# Designing a three-helix minibinder against a DUF928 domain protein

## The target and its site

The target is a DUF928 domain-containing protein from Desulfobacteraceae; the sequence shown may be one domain of it. The binder is a minibinder of 65 residues, built from three helices and a short C-terminal tail.

Target sequence: MAPLASLQTGYTTNPQPTLWWYISSGYQSKVELTINEYGVIEPVLETHIIGPPEEGISRINLKDHGVTLKPNAEYEWFIVIVPLPSERSADFLGSATIMYIPPDEAFQQKIENATKEELVFAYAHEGYWYDTIHHLCELISNNPDNKTYRKQRVALIDQVRLGKVKNYDKKAIEGEKAIESKKPIESVH

Starting binder sequence: MSKKLTRDERIEEAVEEAKELVKYYKEKNDKEQLYEEIIKLAEKKGVPAILLFLILMAMPDFFNN

A model of the two together, with the target as the first chain:
């Protein structure tokens, strides 16, 4: 289980971003979701979601959870699988950091006029990791047989060495049936 | 200086140099080393590595089936 996130703090232009994560097998039980602001004791979000029925990539839309990130503040988000509630040392934890960086006016106009494919490149051009992976994941979800989009996601994940997610997309590239459905499995709140 | 390249020009140079890396490492079937060299190239050119990989993976026949 791993967040689809850079090892360093990633940036987003969206104050209510969609976060993406990978699990190597189904887990149709409660998954803990926590979001903390750096330097703030009280969690921004402390809830649970239902995990997906099978291996795959899932998303968490912060808007659906009523979360709005402050500009230029650092947040950490946690996905925790608790197989044994009486034995928390057996937990599977993934975490990553995110910062909302409002786009300048010129960039805002560029992304407002971009196609869905152009968005991926525009965000990557400016170094917005979370927006890049988000729009690429959306392209794959809507075009599961597109091998170019999957190669692109493999390359981004390879850069940060998320090996198990990489193998999942490699199966789709090698001419097997599309593994991912037309839309990714929504993580329920 | 005459070498004050724009970011777009640096990206174009990085893509052209990466094509040579692909030719070399595709023959050797060493994708891990290729990726490491592309990351170093992006750093050298001052361009985002994620952008360079997106461009390269969209090219026909780039290290692919």

No binder described here has been made or tested: the structures are computed models, and every statement about binding is a prediction.

The site is mostly helical. One stretch of the target runs from Val120 to Leu136 and includes His125, Glu126 and Trp129, with a short loop at Gly127 and Tyr128. The other runs from Thr148 to Lys166 and mixes greasy residues (Ala155, Leu156, Leu162) with charged ones (Lys151, Asp158, Lys166).

In the starting design, helix 3 of the binder supplies most of the contacts. Its Leu54 reaches the target's Val120, Phe121, Gln152 and Leu156, and the backbone of Leu54 hydrogen-bonds to Gln152. Arg7 on helix 1 pairs with the target's Glu126 and hydrogen-bonds to His125, while Tyr35 on helix 2 lies against Ala155 and Asp158. Each variant below is built on the working design, meaning the best one so far.

## The Trp129 patch and its neighbors

The first variant puts methionine in place of Ile50, on helix 3. It is predicted to gain a large amount of affinity for the target, and the mutation is carried forward. Ile50 touches the target's Ala124, Trp129 and Leu156. Met50 gives up Leu156 but keeps the other two and adds Gly127, Tyr128 and Thr132. A likely reason is that the longer, flexible side chain covers more of the surface around Trp129.

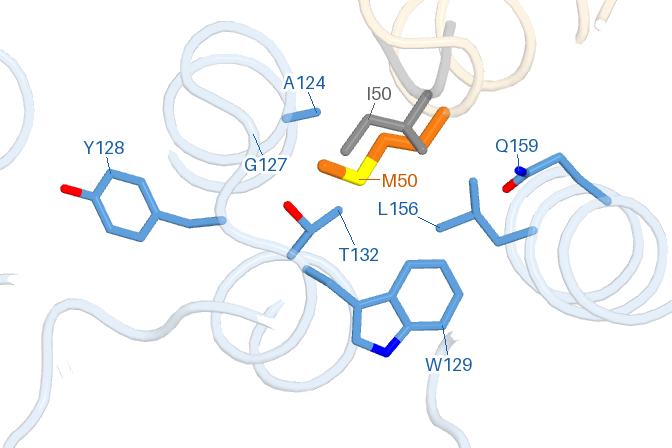
Close-up of methionine in place of Ile50, with the old side chain in gray, the new one in orange and target residues including Ala124, Tyr128, Trp129 and Leu156 in blue. These views use one predicted model apiece and draw its polar contacts as dashes; the text counts only contacts that most of the models share.

Next comes valine in place of Phe63, in the C-terminal tail. This variant is predicted to bind the target about as tightly as the working design, which stays unchanged. Phe63 only grazes the target's Lys151, and Val63 has no lasting contact at all. Helix 1 picks up a contact between Ile11 and His125, with no visible benefit. The tail at this point probably contributes little.

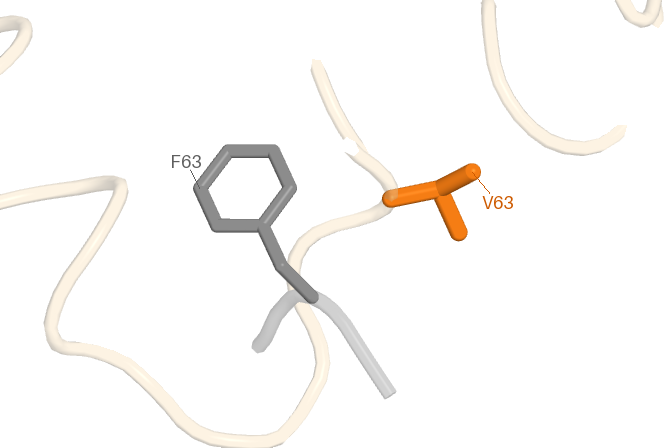
Close-up of valine in place of Phe63, with the old binder laid onto the new pose; no target residue is close enough to be drawn.

Two mutations then arrive together: lysine in place of Arg7, and phenylalanine in place of Met50. Introducing the pair is predicted to raise the binder's affinity for the target, and both are carried forward. Lys7 keeps what Arg7 does in the working design: its side chain hydrogen-bonds to the backbone of His125, rests against that residue and forms a salt bridge with Glu126. Phe50 holds every contact of Met50 and regains Leu156. A flat aromatic ring plausibly suits a patch containing Trp129 and Tyr128, but no variant separates the two changes, so the credit stays shared.

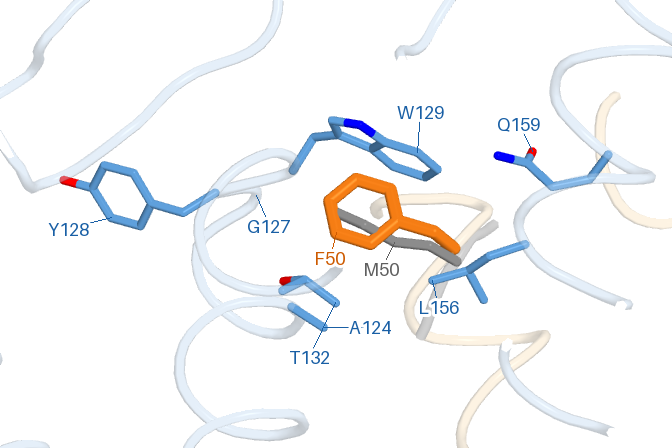
Close-up of phenylalanine in place of Met50, with target residues including Ala124, Tyr128, Trp129, Thr132 and Leu156.

Further along helix 3, alanine takes the place of Met57. This variant is predicted to gain affinity for the target, and the mutation joins the working design. Met57 lies across the target's Lys151, Gln152 and Ala155, whereas Ala57 keeps only Gln152. Phe50 loses Leu156 again, and Tyr35 and Phe53 let go of Ala155. In exchange, helix 2 engages: Lys31 meets Asp158, and Glu36 forms a salt bridge with Lys166. The smaller side chain may let helix 2 settle differently against the target, though the contacts alone do not prove it.

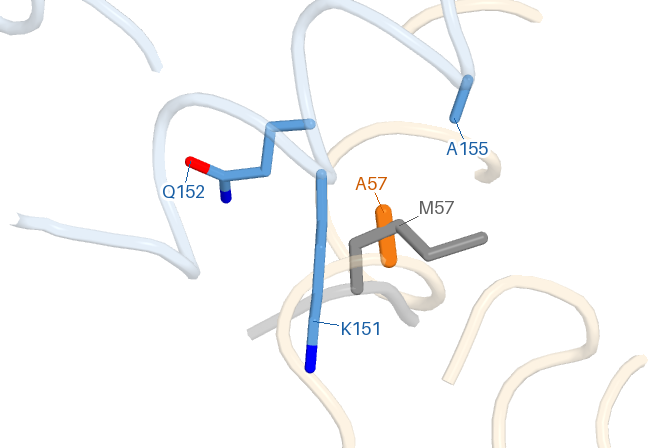
Close-up of alanine in place of Met57, with the target's Lys151, Gln152 and Ala155.

## The end of helix 3 and the tail

Aspartate in place of Asn64 tests a charge in the tail. The variant is predicted to bind the target about as tightly as the working design, so Asn64 stays. Asn64 has only glancing contact with the target's Val154, Ala155 and Asp158, while Asp64 forms a salt bridge with Lys151. The new charge pair is sound chemistry, but its gain may be offset by the cost of stripping water from both partners.

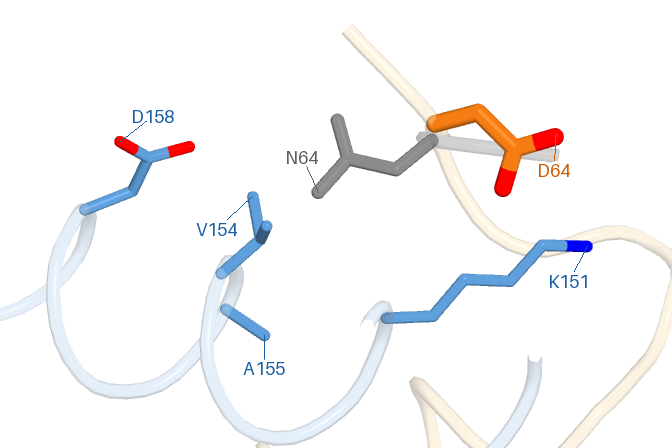
Close-up of aspartate in place of Asn64, with the target's Lys151, Val154, Ala155 and Asp158.

Glutamate in place of Met59 comes next, just past the end of helix 3. Introducing it is predicted to leave the binder's affinity for the target about where it was, and the working design does not change. Neither side chain has a lasting contact with the target, which fits the flat result.

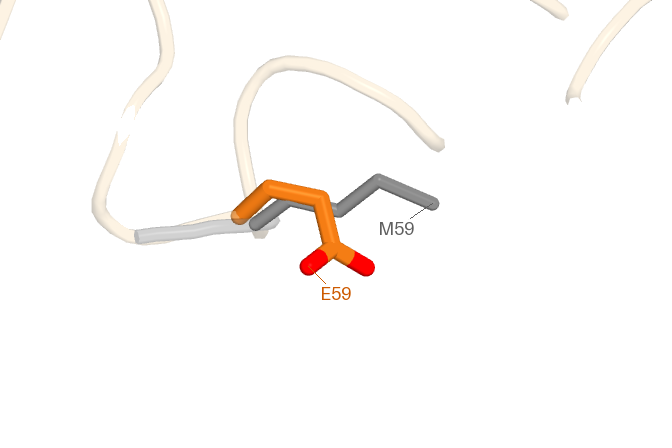
Close-up of glutamate in place of Met59; no target residue is close enough to be drawn.

One position earlier, histidine replaces Ala58. This variant is predicted to lose affinity for the target and is set aside. Ala58 sits lightly beside the target's Thr148 and Gln152; His58 holds no lasting contact. The larger differences are on helix 2, where Lys31 leaves Asp158 and comes near Lys170, a residue of like charge. Tyr35 gains a hydrogen bond to Asp158 but loses Gln159 and Leu162. The bulkier side chain probably fits poorly where alanine sits close to the target.

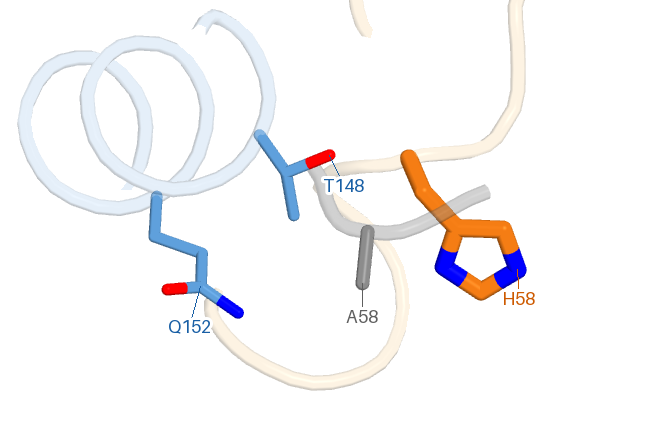
Close-up of histidine in place of Ala58, with the target's Thr148 and Gln152.

## Across the three helices

Asparagine in place of Phe53 changes a helix 3 residue that lies against the target's Gln159. The variant is predicted to bind the target far less tightly than the working design, and Phe53 is kept. Asn53 touches Ala155 and hydrogen-bonds to Gln159, so it is not short of contacts itself. Around it, however, Lys31 loses Asp158, Tyr35 loses Leu162 and Glu36 no longer rests against Lys166. One polar hydrogen bond seems a poor substitute for the bulk and greasiness of the phenylalanine ring.

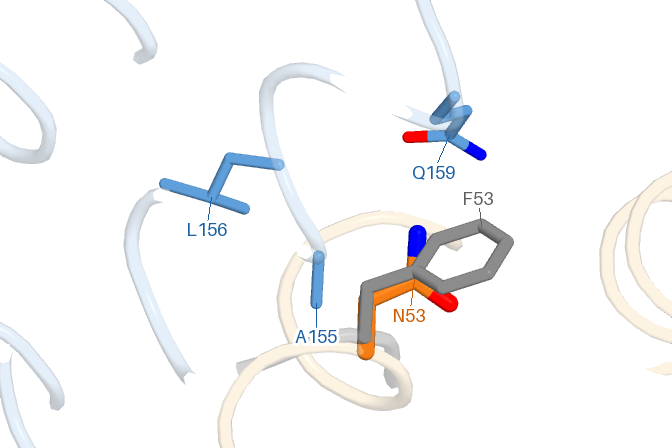
Close-up of asparagine in place of Phe53, with the target's Ala155, Leu156 and Gln159.

Another pair follows: serine in place of Lys7 and leucine in place of Asn65. Introducing both is predicted to lower the binder's affinity for the target, and neither is kept. Ser7 hydrogen-bonds to His125 but is too short and uncharged to replace the salt bridge with Glu126. The neighboring Asp8 also loses its hydrogen bond to His125, and Glu36 loses its salt bridge with Lys166. In the tail, Asn65 brushes Lys151 and Leu65 holds nothing. The missing charge at position 7 is a reasonable suspect, but the pair is not separated.

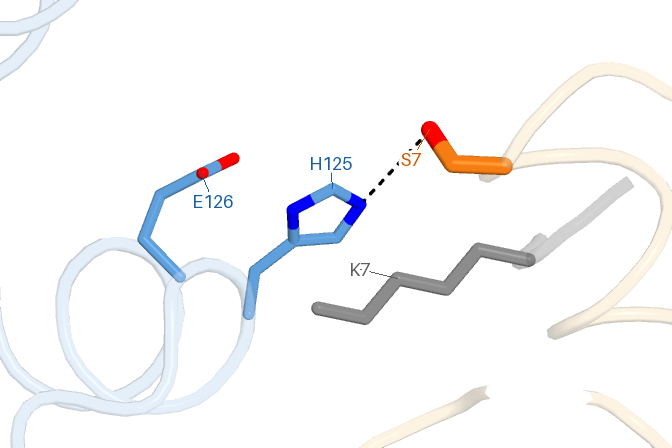
Close-up of serine in place of Lys7, with the target's His125 and Glu126.

Tyrosine in place of Lys45, near the end of helix 2, is the next change. This variant is predicted to keep the affinity of the working design, which remains as it is. Neither residue has a lasting contact with the target, so there is little for the exchange to alter.

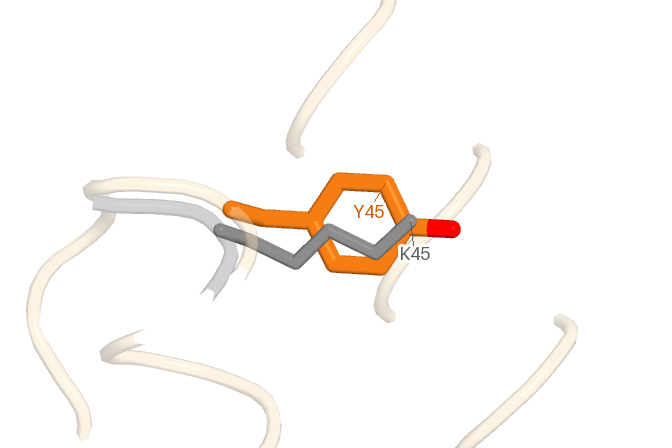
Close-up of tyrosine in place of Lys45; no target residue is close enough to be drawn.

Attention returns to position 50 with glutamate in place of Phe50. The variant is predicted to bind the target less tightly than the working design, and Phe50 stays. The ring covers Ala124, Gly127, Tyr128, Trp129 and Thr132; Glu50 reaches only Trp129 and Leu156. Pro48 also leaves Gly127, and Glu36 loses Lys166, while Tyr35 and Phe53 gain Ala155. A charged side chain probably pays too much to sit against this largely nonpolar, aromatic patch.

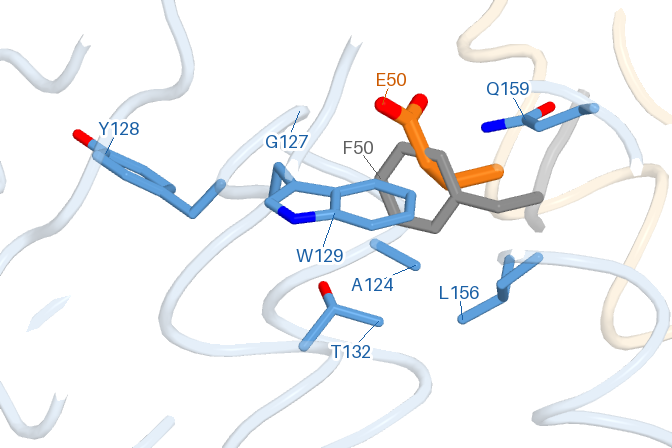
Close-up of glutamate in place of Phe50, with target residues including Ala124, Tyr128, Trp129 and Leu156.

Valine in place of Glu36 removes the helix 2 partner of the target's Lys166. Introducing it is predicted to leave the binder's affinity for the target about the same, and Glu36 is retained. Val36 makes no lasting contact, so the salt bridge disappears without a visible penalty. That pairing is probably exposed to water and worth little, and it is therefore unlikely to explain much of the gain seen with Ala57.

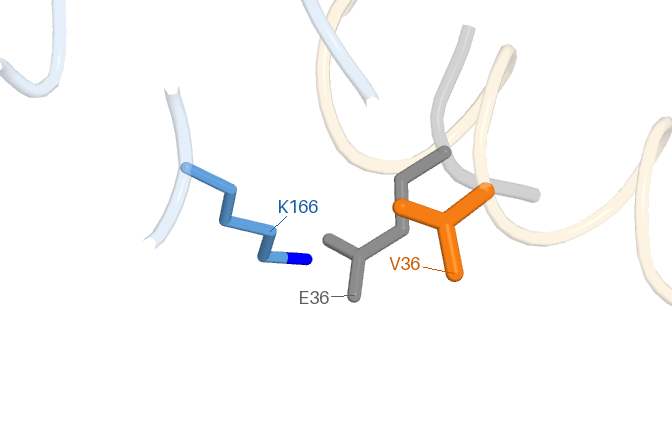
Close-up of valine in place of Glu36, with the target's Lys166.

## From the tail back to the helix faces

Tyrosine now replaces Asn65, the final residue of the tail. This variant is predicted to lose a large amount of affinity for the target, and Asn65 stays. The backbone of Tyr65 hydrogen-bonds to Lys151, but the whole binder shifts on the target. Lys7 loses His125 and Glu126 altogether, and Leu54 moves onto Ala124, Gly127 and Trp129. A bulky ring at the tail may be incompatible with the original placement.

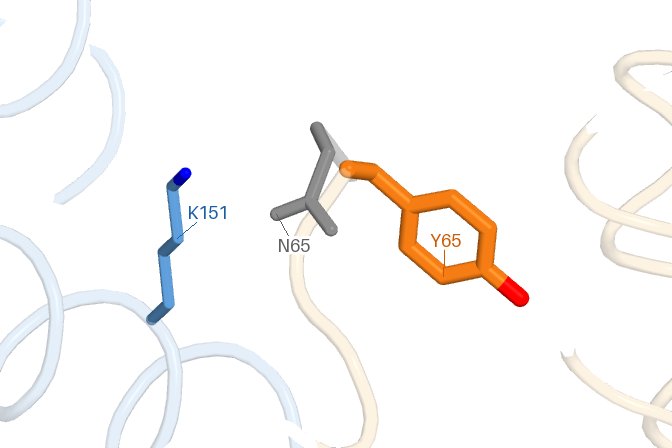
Close-up of tyrosine in place of Asn65, with the target's Lys151.

The next variant combines proline in place of Leu51 with glutamate in place of Met59. It is predicted to bind the target far less tightly than the working design, and neither mutation is kept. Glutamate at position 59 makes no difference by itself, which points to the proline. Pro51 still touches Ala124 and His125, as Leu51 does, so direct contact does not explain the loss. Proline tends to disrupt helices, and position 51 lies within helix 3. Lys7 also loses its hydrogen bond to the backbone of His125.

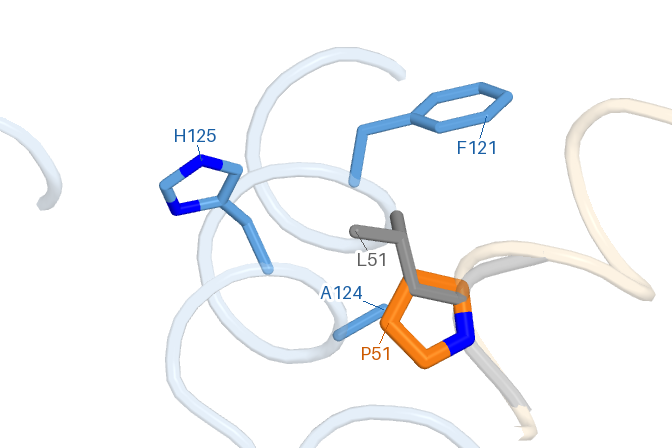
Close-up of proline in place of Leu51, with the target's Phe121, Ala124 and His125.

On helix 2, glutamine replaces Tyr35. Introducing it is predicted to lower the binder's affinity for the target, so the tyrosine remains. Tyr35 spans Asp158, Gln159 and Leu162, whereas Gln35 only skims Asp158, and Lys31 loses Asp158 too. The likely cost is the broad aromatic surface, which a slimmer polar side chain cannot replace.

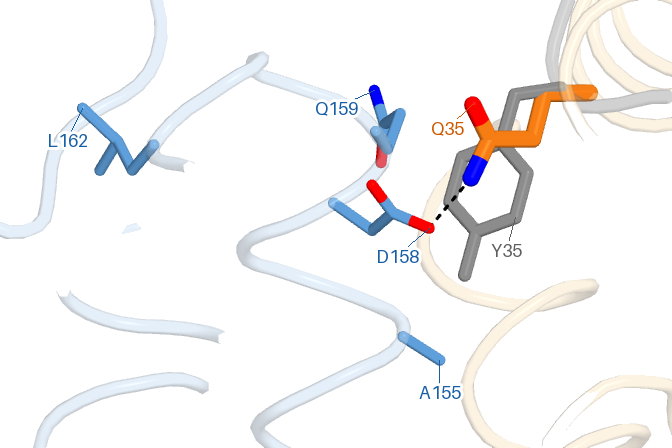
Close-up of glutamine in place of Tyr35, with the target's Ala155, Asp158, Gln159 and Leu162.

Phenylalanine in place of Leu54 is then joined by aspartate in place of Ala58. This variant is predicted to lose affinity for the target, and the working design stands. Asp58 gains a hydrogen bond to Thr148 and a salt bridge with Lys151. Phe54 keeps Val120, Phe121 and Gln152 but loses Leu156, along with the backbone hydrogen bond to Gln152. The larger ring may disturb a position that leucine fits well, yet the two mutations cannot be told apart.

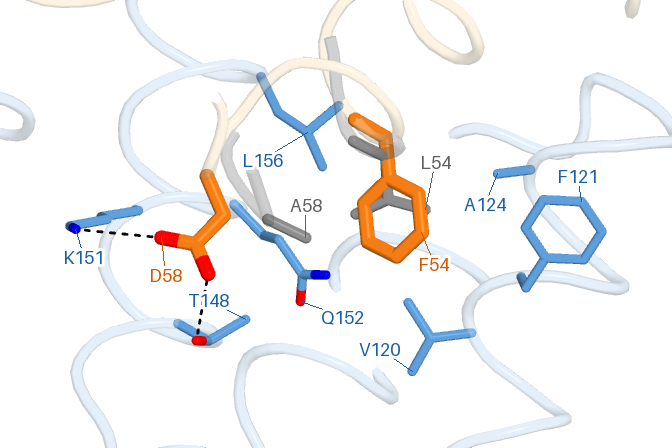
Close-up of phenylalanine in place of Leu54 and aspartate in place of Ala58, with target residues including Phe121, Thr148, Lys151 and Gln152.

Glycine in place of Phe53 revisits the residue facing Gln159. The variant is predicted to bind the target far less tightly than the working design, and Phe53 is kept. Gly53 has only slight contact with Ala155 and Gln159. The backbones of Ala49 and Phe50 gain hydrogen bonds to Gln159, but Tyr35 loses Leu162 and Lys31 loses Asp158. As with asparagine, the absent aromatic bulk is the simplest explanation; glycine may also loosen the helix.

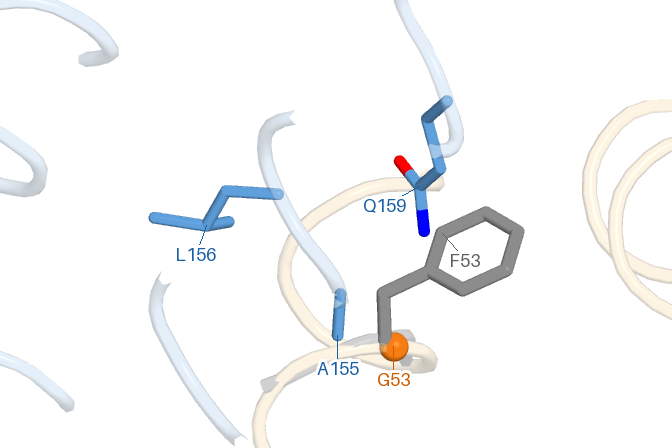
Close-up of glycine in place of Phe53, with the target's Ala155, Leu156 and Gln159.

Lysine in place of Pro48 comes together with glutamine in place of Phe50. Introducing the pair is predicted to lower the binder's affinity for the target by a large margin, and neither is carried forward. Lys48 still touches Gly127, as Pro48 does. Gln50 keeps Ala124 and Trp129 but loses Gly127, Tyr128 and Thr132. The smaller, polar side chain at position 50 is a plausible cause, although the share due to Lys48 is unknown.

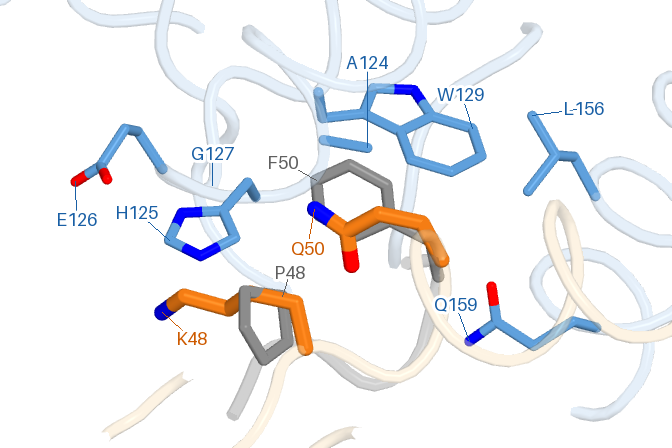
Close-up of lysine in place of Pro48 and glutamine in place of Phe50, with target residues including Ala124, Gly127, Trp129 and Leu156.

## What this target wants from a binder

The best design overall carries Lys7, Phe50 and Ala57, and is predicted to bind far more tightly than the starting binder.

Final binder sequence: MSKKLTKDERIEEAVEEAKELVKYYKEKNDKEQLYEEIIKLAEKKGVPAFLLFLILAAMPDFFNN

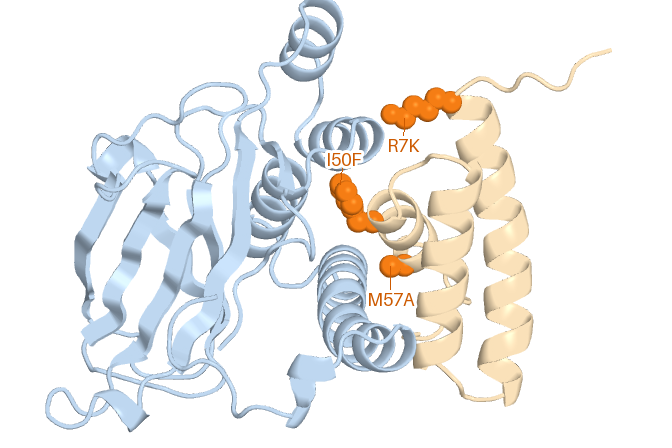
The whole final complex, with the target in pale blue, the binder in pale orange and the side chains that differ from the start as orange spheres.

The predictions favor a large, nonpolar side chain at position 50, facing Trp129, Tyr128 and Ala124. Methionine improves on isoleucine, and phenylalanine appears in a further gain shared with Lys7. Glutamate loses there, and so does glutamine in combination with Lys48.

Positions 53 and 35 favor their aromatic residues. Phe53 tolerates neither asparagine nor glycine, and Tyr35 does better than glutamine against Asp158, Gln159 and Leu162. Leu51 is best left alone, above all not changed to proline within the helix. Leu54 has broad contacts worth preserving, though its one replacement is tested only alongside a change at position 58.

Position 7 suits a long, positively charged side chain that can reach Glu126 and His125. Arginine and lysine both do this; serine appears in a weaker pair, so that evidence is partial. Small residues are favored where helix 3 nears Gln152: alanine beats methionine at position 57, and at 58 histidine loses, as does aspartate when paired with Phe54.

Not every contact matters equally. The salt bridges from Glu36 to Lys166 and from Asp64 to Lys151 bring no visible advantage, and positions 45, 59 and 63 accept the changes tried. The end of the tail needs more care, since tyrosine at position 65 shifts the whole binder. For the next design, the predictions favor protecting the aromatic contacts and the shape of helix 3 before adding charge pairs at the rim.